# An antibody Fv against bacterial kynurenine formamidase

Target, kynurenine formamidase: MKVIDLSHAIEKGMPIFPGDPEPSIESAFTHEQDSFHVNRLLLGSHTGTHIDAPYHIDPLGDPIDTIPIHRFVGMGVKVVLTQLKAETPITPVMLAPSLQEAVPGDFLIIHTGWDHYFHHHDHYQRHPYLTPEAAQMVVEKQMSLIAIDALNVDPTRKEIYPAHEILMKNNCLIVENLCRLDQIKETRGLYAFLPLKLKGADGSPVRGIYLQL

Starting Fv, with each chain numbered sequentially: VH: DVQLQESGPSLVKPSQTLSLTCSVTGDTRRIQSVSWIRKFPGNRLEYMGYVKQNGKTLYNPSLKSRISITRDTSKNQYYLDLNSVTTEDTATYYCANWELDYWGQGTLVTVSA VL: DIVLTQSPATLSVTPGNSVSLSCRASQSIESYLHWYQQKSHESPRLLIKYASIRESGIPSRFSGSGSGTDFTLSINSVETEDFGMYFCQQGETKLRTFGGGTKLEIK

Predicted starting complex, target first:
């Protein structure tokens, strides 16, 4: 069994969505003082590689802890869009070939290569993003989850969120801030994006993985 | 479902303040922001501004010194105040949600001496 | 401000014929354009969102197309209940703007 880690490390100073809580990981007990180590974590629910729950956008949407566990593990179809320039809209035409091969309930995995800019704050915010029509197509093809190796499925600098709105209101989960999608060669395969079971929360950091059995 | 309904005076004298209420009923949790839009005689629509449940606002610059949009979340009511009105403020006033897919029925306000 | 110019101002049509209504933006709004219908004594009704996505419950004879600055609302085989005002509205910015409208009337 081969496992590829699709997650960024969580650390102080990492990129965050503008205005989100800054993460911190600080010692609460140390080996030197206490003979063991324990950290205190301060994280946003959307820190690093993370999954959105419908509650994030929809005040009537499900919080992360109530979503059935099987929604976080599934077969995904990867679409490769690594040649897109900054702030290029991802259109239905770009997704159509991969979605024709998808099965209802699949994950759609969007490989933009923008994780290359993760530690370059200005460039990372200028990622490719879904058009509203592309998000609608994802819903119409009955994808259960969409995942991207960029900060946001919507245009971060415009501060509007039509893709989140369309996806979340139609029961399609969203995973953002993936990395290392270039290490996956298969078009279709097994993915897992397991959140912490945070009661009432609008999302959670995940340890995203690809499994080759 | 959710319903929006405008209420207030149908006649206001020039130089007075036009005050309207938008009442939200039904599934009120679907409304996180209320917008005000008006339609002038001659069918021109103008977006006036919005208020979010947290009290943040945006106002059309053409109205900036005259307009105030507020809310009372405990009553599910949203308020439009337009100061120093003239006959050019005669219009049908609508409230709507953020996405502009739920609209009130509209209320005609005439500004005349 | 983003200005939306609708043409024609008035469009006379015999029921059963097809029509196209134009909306042009003063700068690119990508696909963040919405179409509304307003009949006499009624509130605006959302028909098409994001240039081409038909709102739930809207008949299939209504369709939208375009991106950037040039947008079209098409009504295939106009029915008598379709007469009234049609407005485009941009949502690319938080300060929304509307077009001047097209009146669709019986010929």
């Amino acid at each position: 069994m081969k496992v590829i880690d699709l997650s960024h490390a969580i650390e102080k100073g990492m990129p965050i969505f503008p205005g989100d809580p800054e993460p911190s990981i600080e010692s609460a007990f140390t080996h030197e003082q206490d003979s063991f180590h324990v950290n205190r974590l301060l994280l946003g629910s959307h820190t690093g590689t993370h999954i959105d729950a419908p509650y994030h956008i929809d005040p009537l949407g499900d919080p992360i802890d109530t979503i059935p566990i099987h929604r976080f593990v599934g077969m995904g179809v990867k679409v490769v869009l690594t040649q897109l320039k900054a702030e290029t809209p991802i259109t239905p035409v770009m997704l159509a070939p991969s979605l024709q091969e998808a099965v209802p309930g699949d994950f759609l995995i969007i490989h933009t290569g923008w994780d290359h800019y993760f530690h370059h704050h200005d460039h990372y915010q200028r990622h490719p993003y879904l058009t509203p029509e592309a998000a609608q197509m994802v819903v119409e093809k009955q994808m259960s989850l969409i995942a991207i190796d960029a900060l946001n499925v919507d245009p971060t600098r415009k501060e509007i969120y039509p893709a989140h709105e369309i996806l979340m209101k139609n029961n399609c989960l969203i995973v953002e801030n993936l990395c290392r999608l270039d290490q996956i060669k298969e078009t279709r395969g097994l993915y897992a994006f397991l959140p912490l079971k945070l009661k009432g929360a609008d999302g959670s950091p995940v340890r995203g993985i690809y499994l080759q059995l | 479902d959710v319903q929006l309904q405008e209420s207030g005076p149908s006649l206001v004298k020039p130089s007075q303040t036009l005050s309207l209420t938008c009442s939200v009923t039904g599934d009120t949790r679907r409304i996180q922001s209320v917008s005000w839009i008006r339609k002038f005689p001659g069918n021109r629509l103008e977006y006036m501004g919005y208020v979010k449940q947290n009290g943040k606002t945006l106002y059309n610059p053409s109205l900036k010194s005259r307009i105030s949009i507020t809310r009372d979340t405990s009553k599910n009511q949203y308020y439009l105040d337009l100061n120093s009105v003239t006959t050019e403020d005669t219009a049908t006033y609508y409230c709507a949600n953020w996405e502009l897919d739920y609209w009130g029925q509209g209320t005609l306000v005439t500004v005349s001496a | 401000d983003i200005v939306l110019t609708q043409s024609p101002a008035t469009l006379s049509v015999t029921p059963g014929n097809s029509v196209s209504l134009s909306c042009r933006a003063s700068q690119s709004i990508e696909s963040y354009l919405h179409w509304y219908q307003q009949k006499s004594h009624e509130s605006p009704r959302l028909l098409i969102k994001y240039a081409s996505i038909r709102e739930s419950g809207i008949p299939s004879r209504f369709s939208g197309s375009g991106s950037g600055t040039d947008f079209t609302l098409s009504i295939n085989s106009v029915e008598t209940e379709d007469f009234g005002m049609y407005f485009c509205q941009q949502g690319e910015t938080k300060l929304r703007t509307f077009g001047g409208g097209t009146k669709l009337e019986i010929k």

All structures and effects described here were computed, and none was measured by experiment.

## CDR-L2 and CDR-L1

The first variant changed VL Y to R at position 50 and I to E at position 53, and its predicted binding was impaired. Neither it nor the starting design settled into a reliable pose, so the effect of these two CDR-L2 charges could not be traced to contacts.

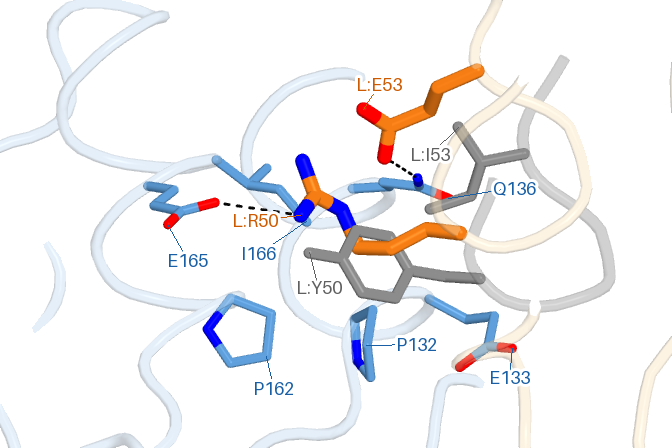
VL Y50R and I53E near target P132, Q136 and E165, with old side chains gray, new ones orange and target residues blue. Dashes in these pictures mark polar contacts in a single prediction; some don't hold up in repeat predictions, and the text doesn't count them.

For VL S to R at position 31, Y to F at position 50 and I to L at position 53, the calculation indicated weaker binding. The two CDR-L2 substitutions were conservative and the CDR-L1 one added a long cation, but the pose remained too uncertain to separate their effects.

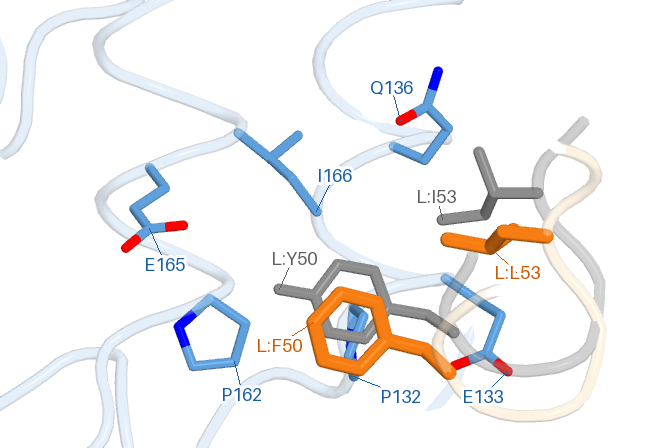
VL Y50F and I53L with target P132, Q136, P162 and I166.

## CDR-H3, CDR-H1 and the VL loops

With VH E to W at position 99 and VL G to H at position 91, the Fv was expected to bind worse. Both substitutions added rings to the CDR3 loops, which usually form the centre of a combining site, yet no defined interface emerged.

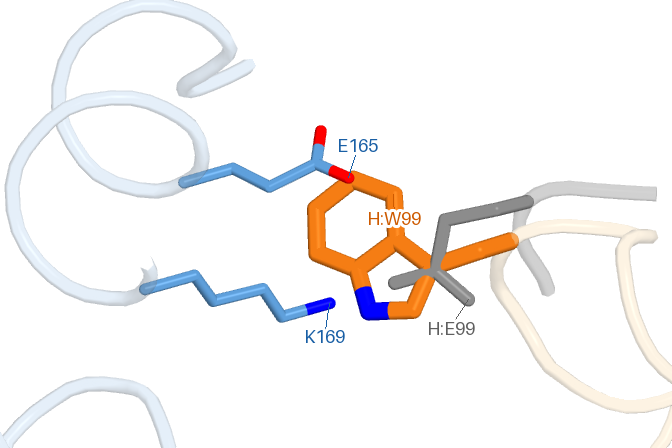
VH E99W with target E165 and K169.

VL E to D at position 30 came out as a predicted loss for complex formation. This kept the CDR-L1 charge and shortened its reach by one methylene. That may have mattered, although there were no dependable contacts to confirm it.

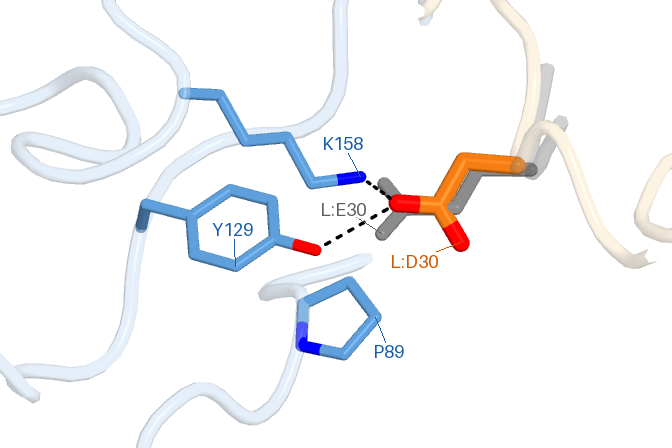
VL E30D with target P89, Y129 and K158.

The variant with VH D to M at position 27 and VL Y to D at position 50 was impaired in modelled binding. It removed an acid from CDR-H1 and put one in place of the CDR-L2 ring, with the docking still unresolved.

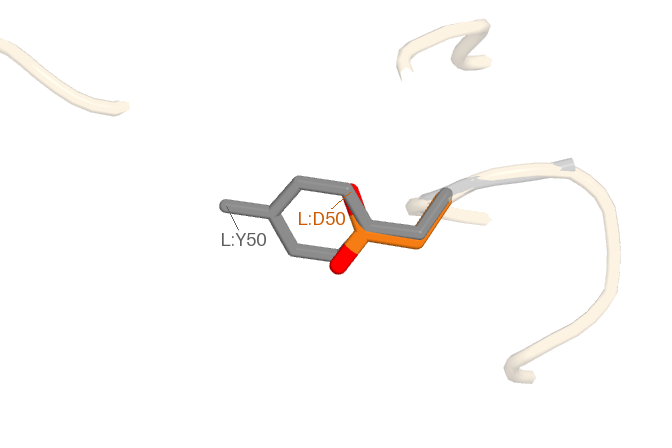
VL Y50D, with the old binder laid onto the new pose and no target residue close enough to draw.

For VH E to D at position 99, VL Y to R at position 50 and VL E to D at position 92, the prediction was reduced binding. Shortening both CDR3 acids alongside the CDR-L2 arginine gave no trustworthy placement.

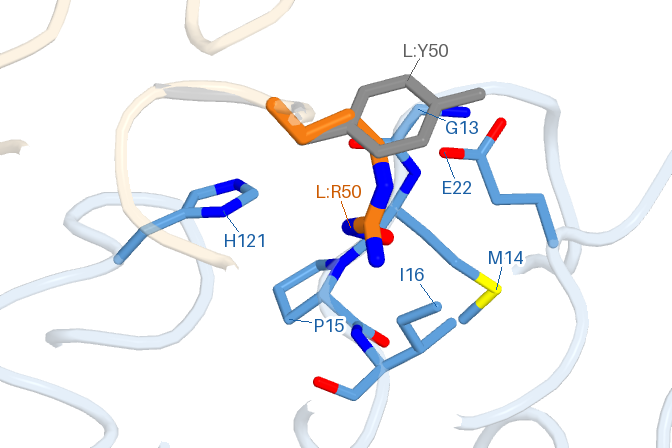
VL Y50R near target M14, P15, I16 and E22, with the old binder laid onto the new pose.

Given VH R to Y at position 29, VL E to F at position 30 and VL Y to R at position 50, the Fv was expected to bind less well. The pose was again uncertain. All three variants carrying VL R50 had now fallen short, though always in company with other substitutions.

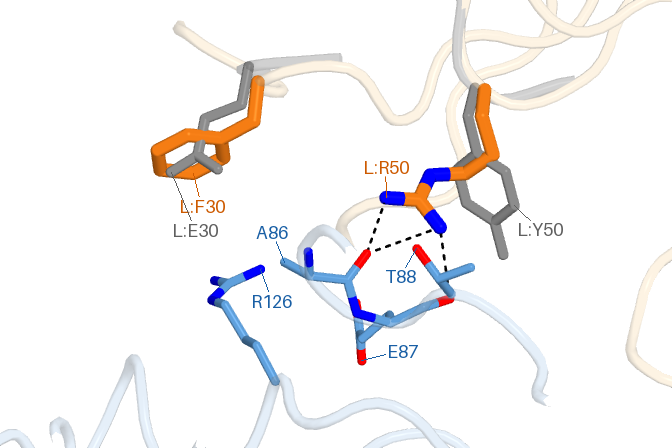
VL Y50R and E30F near target E87, T88 and R126, with the old binder laid onto the new pose.

VH R to F at position 29, made alone, meant a computed loss for the complex. The phenyl ring in CDR-H1 found no reliable partner, and the contacts offered no explanation.

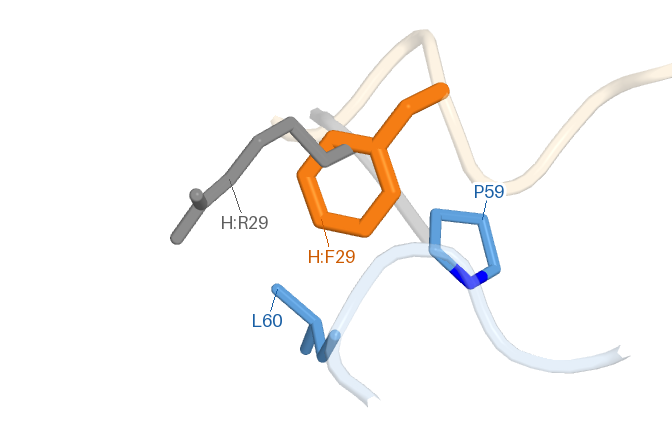
VH R29F with target P59 and L60.

The variant with VH E to T at position 99 was essentially unchanged in predicted binding. Where the CDR-H3 glutamate had no defined contacts, threonine just brushed the target's E165. The starting design remained the current lead.

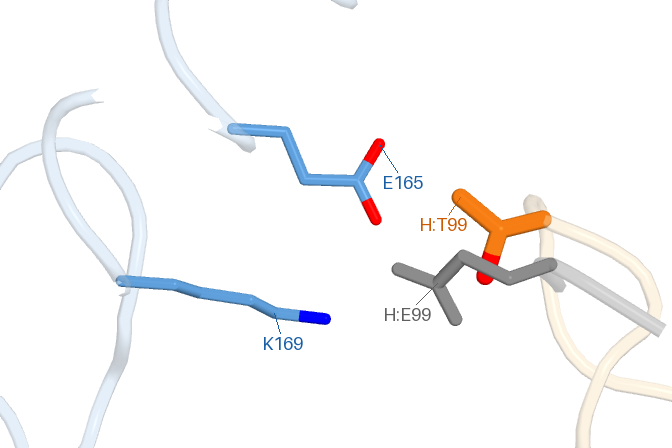
VH E99T with target E165 and K169.

## The target surface around P132, I160 and P162

For VH S to D at position 33, VL Y to W at position 50 and VL G to L at position 91, the calculation gave greatly improved binding. The Fv now had a defined pose. VL W50 lay against the target's P132, I160 and P162 and hydrogen-bonded to its E165. VL L91 grazed target I160, while VH D33 made no persistent contact.

Tryptophan plausibly suited this spot because its broad ring can cover prolines and an aliphatic side chain while its NH donates to a carboxylate. The Y, F, R and D tried there cannot offer that same combination. Still, no variant isolated W50, so the credit belonged to the trio, which was carried forward as the current lead.

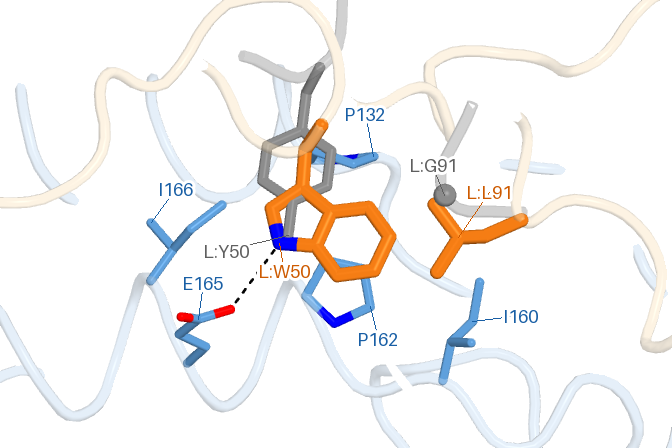
VL Y50W and G91L with target P132, I160, P162 and E165.

## The VH edge and the target's E159 to Y161

With VH R to A at position 30 and W to F at position 98, the Fv was expected to bind about equally well. In CDR-H1, alanine gave up the arginine's contact with target P59. In CDR-H3, phenylalanine still rested against target E159 but, lacking an indole NH, lost the hydrogen bond to its backbone. Neither lost interaction seemed essential, and the current lead was kept.

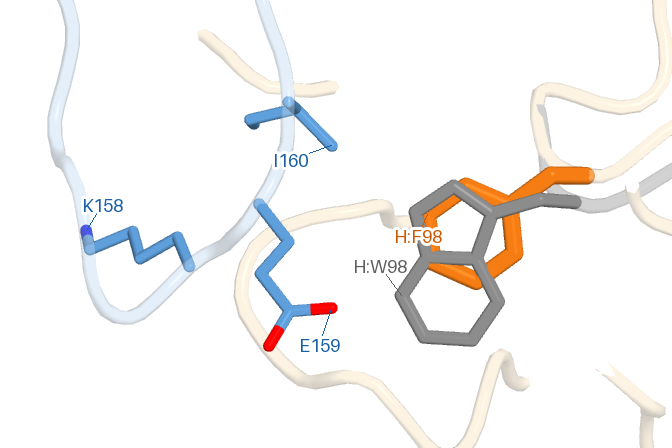
VH W98F with target K158, E159 and I160.

VH E to T at position 99, now made in the current lead, brought a predicted gain in complex formation. Glutamate had grazed target Y161 and threonine grazed I160, which hardly explained the difference. Removing a negative charge near the target's acidic E159 and E165 may have helped, but only once the rest of the Fv held a pose, since the same substitution had earlier been neutral. This variant became the current lead.

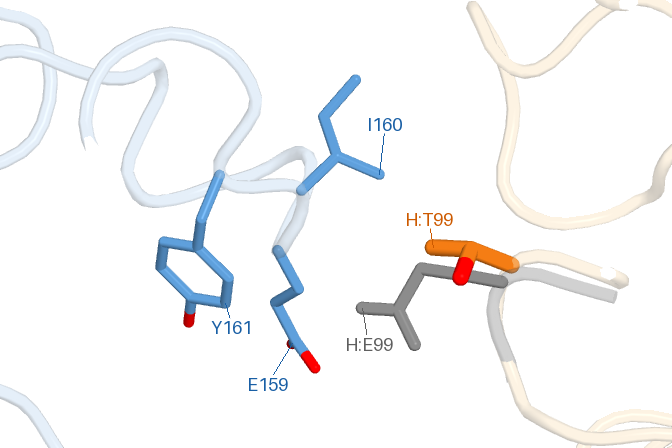
VH E99T with target E159, I160 and Y161.

The variant with VH T to Y at position 99, VL W to Y at position 50 and VL T to S at position 93 was severely impaired in modelled binding. VH Y99 gained packing against target I160 and a hydrogen bond to the Y161 backbone. VL Y50, however, kept only the two target prolines, losing I160 and the bond to E165. VL position 93 made no lasting contact either way.

Elsewhere, VL E30 lost its packing with target P89 and Y129 and its salt bridge to K158. The smaller ring at VL 50, the larger one at VH 99, or both may have shifted VL on the target.

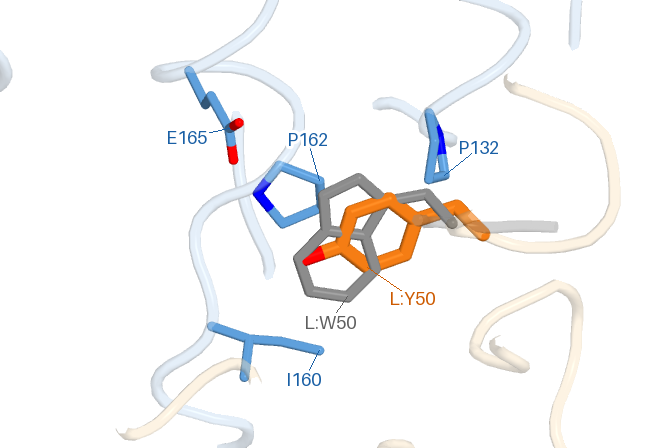
VL W50Y with target P132, I160, P162 and E165.

## CDR-H1 and CDR-H2

For VH R to G at position 29 and L to G at position 58, the prediction was improved binding. VH R29 had only skimmed target Y55, and neither L58 nor either glycine made a persistent contact, so the contacts did not account for the gain. Less bulk or more backbone freedom might have let the loops settle. Both glycines entered the current lead.

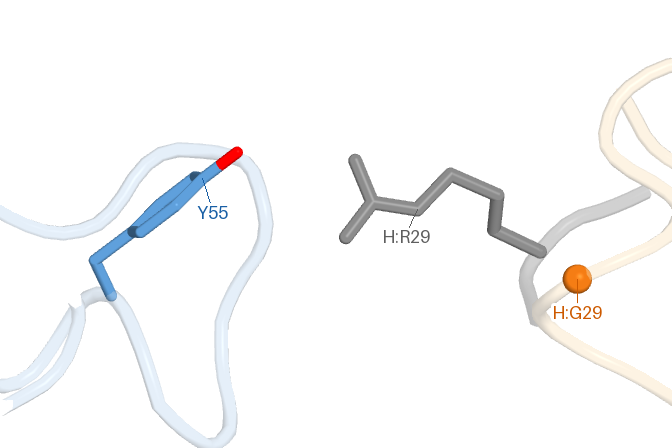
VH R29G with target Y55.

## The CDR3 loops and the target's K158

With VH W to H at position 98, VL L to Y at position 91 and VL E to Y at position 92, the Fv was expected to bind far worse. VH H98 lost the bond to the target's E159 backbone and kept no stable contact. VL Y91 pressed more fully against target I160 than leucine had. VL Y92 still lay along target K158 and bonded to it through the backbone, but the salt bridge was gone.

VL E30 also lost its bridge to K158, VL S31 its packing with target P132, and VL W50 its bond to target E165. Leaving the lysine without either acidic partner was a likely cost, although crowding by the tyrosines or the smaller ring at VH 98 could have contributed.

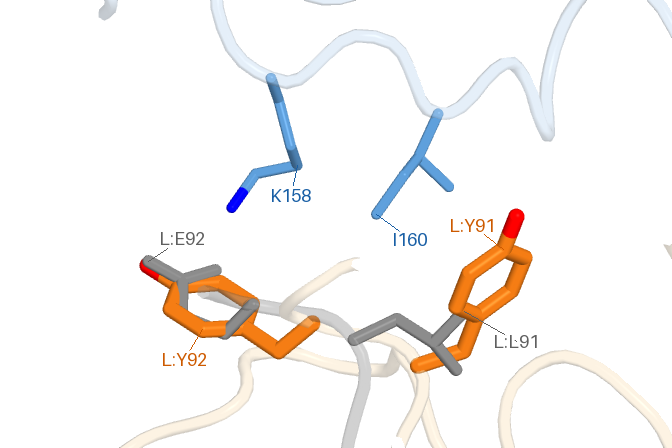
VL E92Y and L91Y with target K158 and I160.

## The assembled interface

The best design overall carried VH R29G, S33D, L58G and E99T with VL Y50W and G91L. Its predicted binding was far better than that of the start, and its modelled interface was well defined.

Final Fv: VH: DVQLQESGPSLVKPSQTLSLTCSVTGDTGRIQDVSWIRKFPGNRLEYMGYVKQNGKTGYNPSLKSRISITRDTSKNQYYLDLNSVTTEDTATYYCANWTLDYWGQGTLVTVSA VL: DIVLTQSPATLSVTPGNSVSLSCRASQSIESYLHWYQQKSHESPRLLIKWASIRESGIPSRFSGSGSGTDFTLSINSVETEDFGMYFCQQLETKLRTFGGGTKLEIK

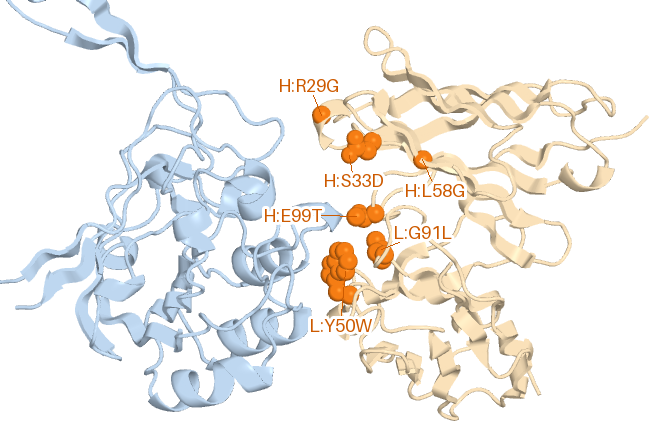
The final complex, with the target pale blue, the binder pale orange and side chains that differ from the start as orange spheres.

The predictions favor an interface carried mainly by VL, with aromatic cover over the target's P132, I160 and P162. VL W50 and Y32 supplied it, and W50 also donated a hydrogen bond to target E165. Beside them, VL I53 lay against target Q136 and I166, while VL S31 and S52 hydrogen-bonded to target E133 and Q136, respectively.

Around that patch, the predictions favor complementary charges: glutamates at VL 30 and 92 for target K158, lysines at VH 52 and VL 94 for target E159, and a lysine at VL 49 for target E165. Most of these were seen in the model without being tested individually. On the VH side, a small neutral threonine was favored at 99 and the pair of glycines at 29 and 58, while position 98 tolerated W or F.

The predictions argue against replacing VL W50, removing the acids around target K158, or adding large rings at VH 99 and VL 91 or 92, although that evidence came from combined substitutions. New local contacts did not pay when the surrounding VL contacts were lost.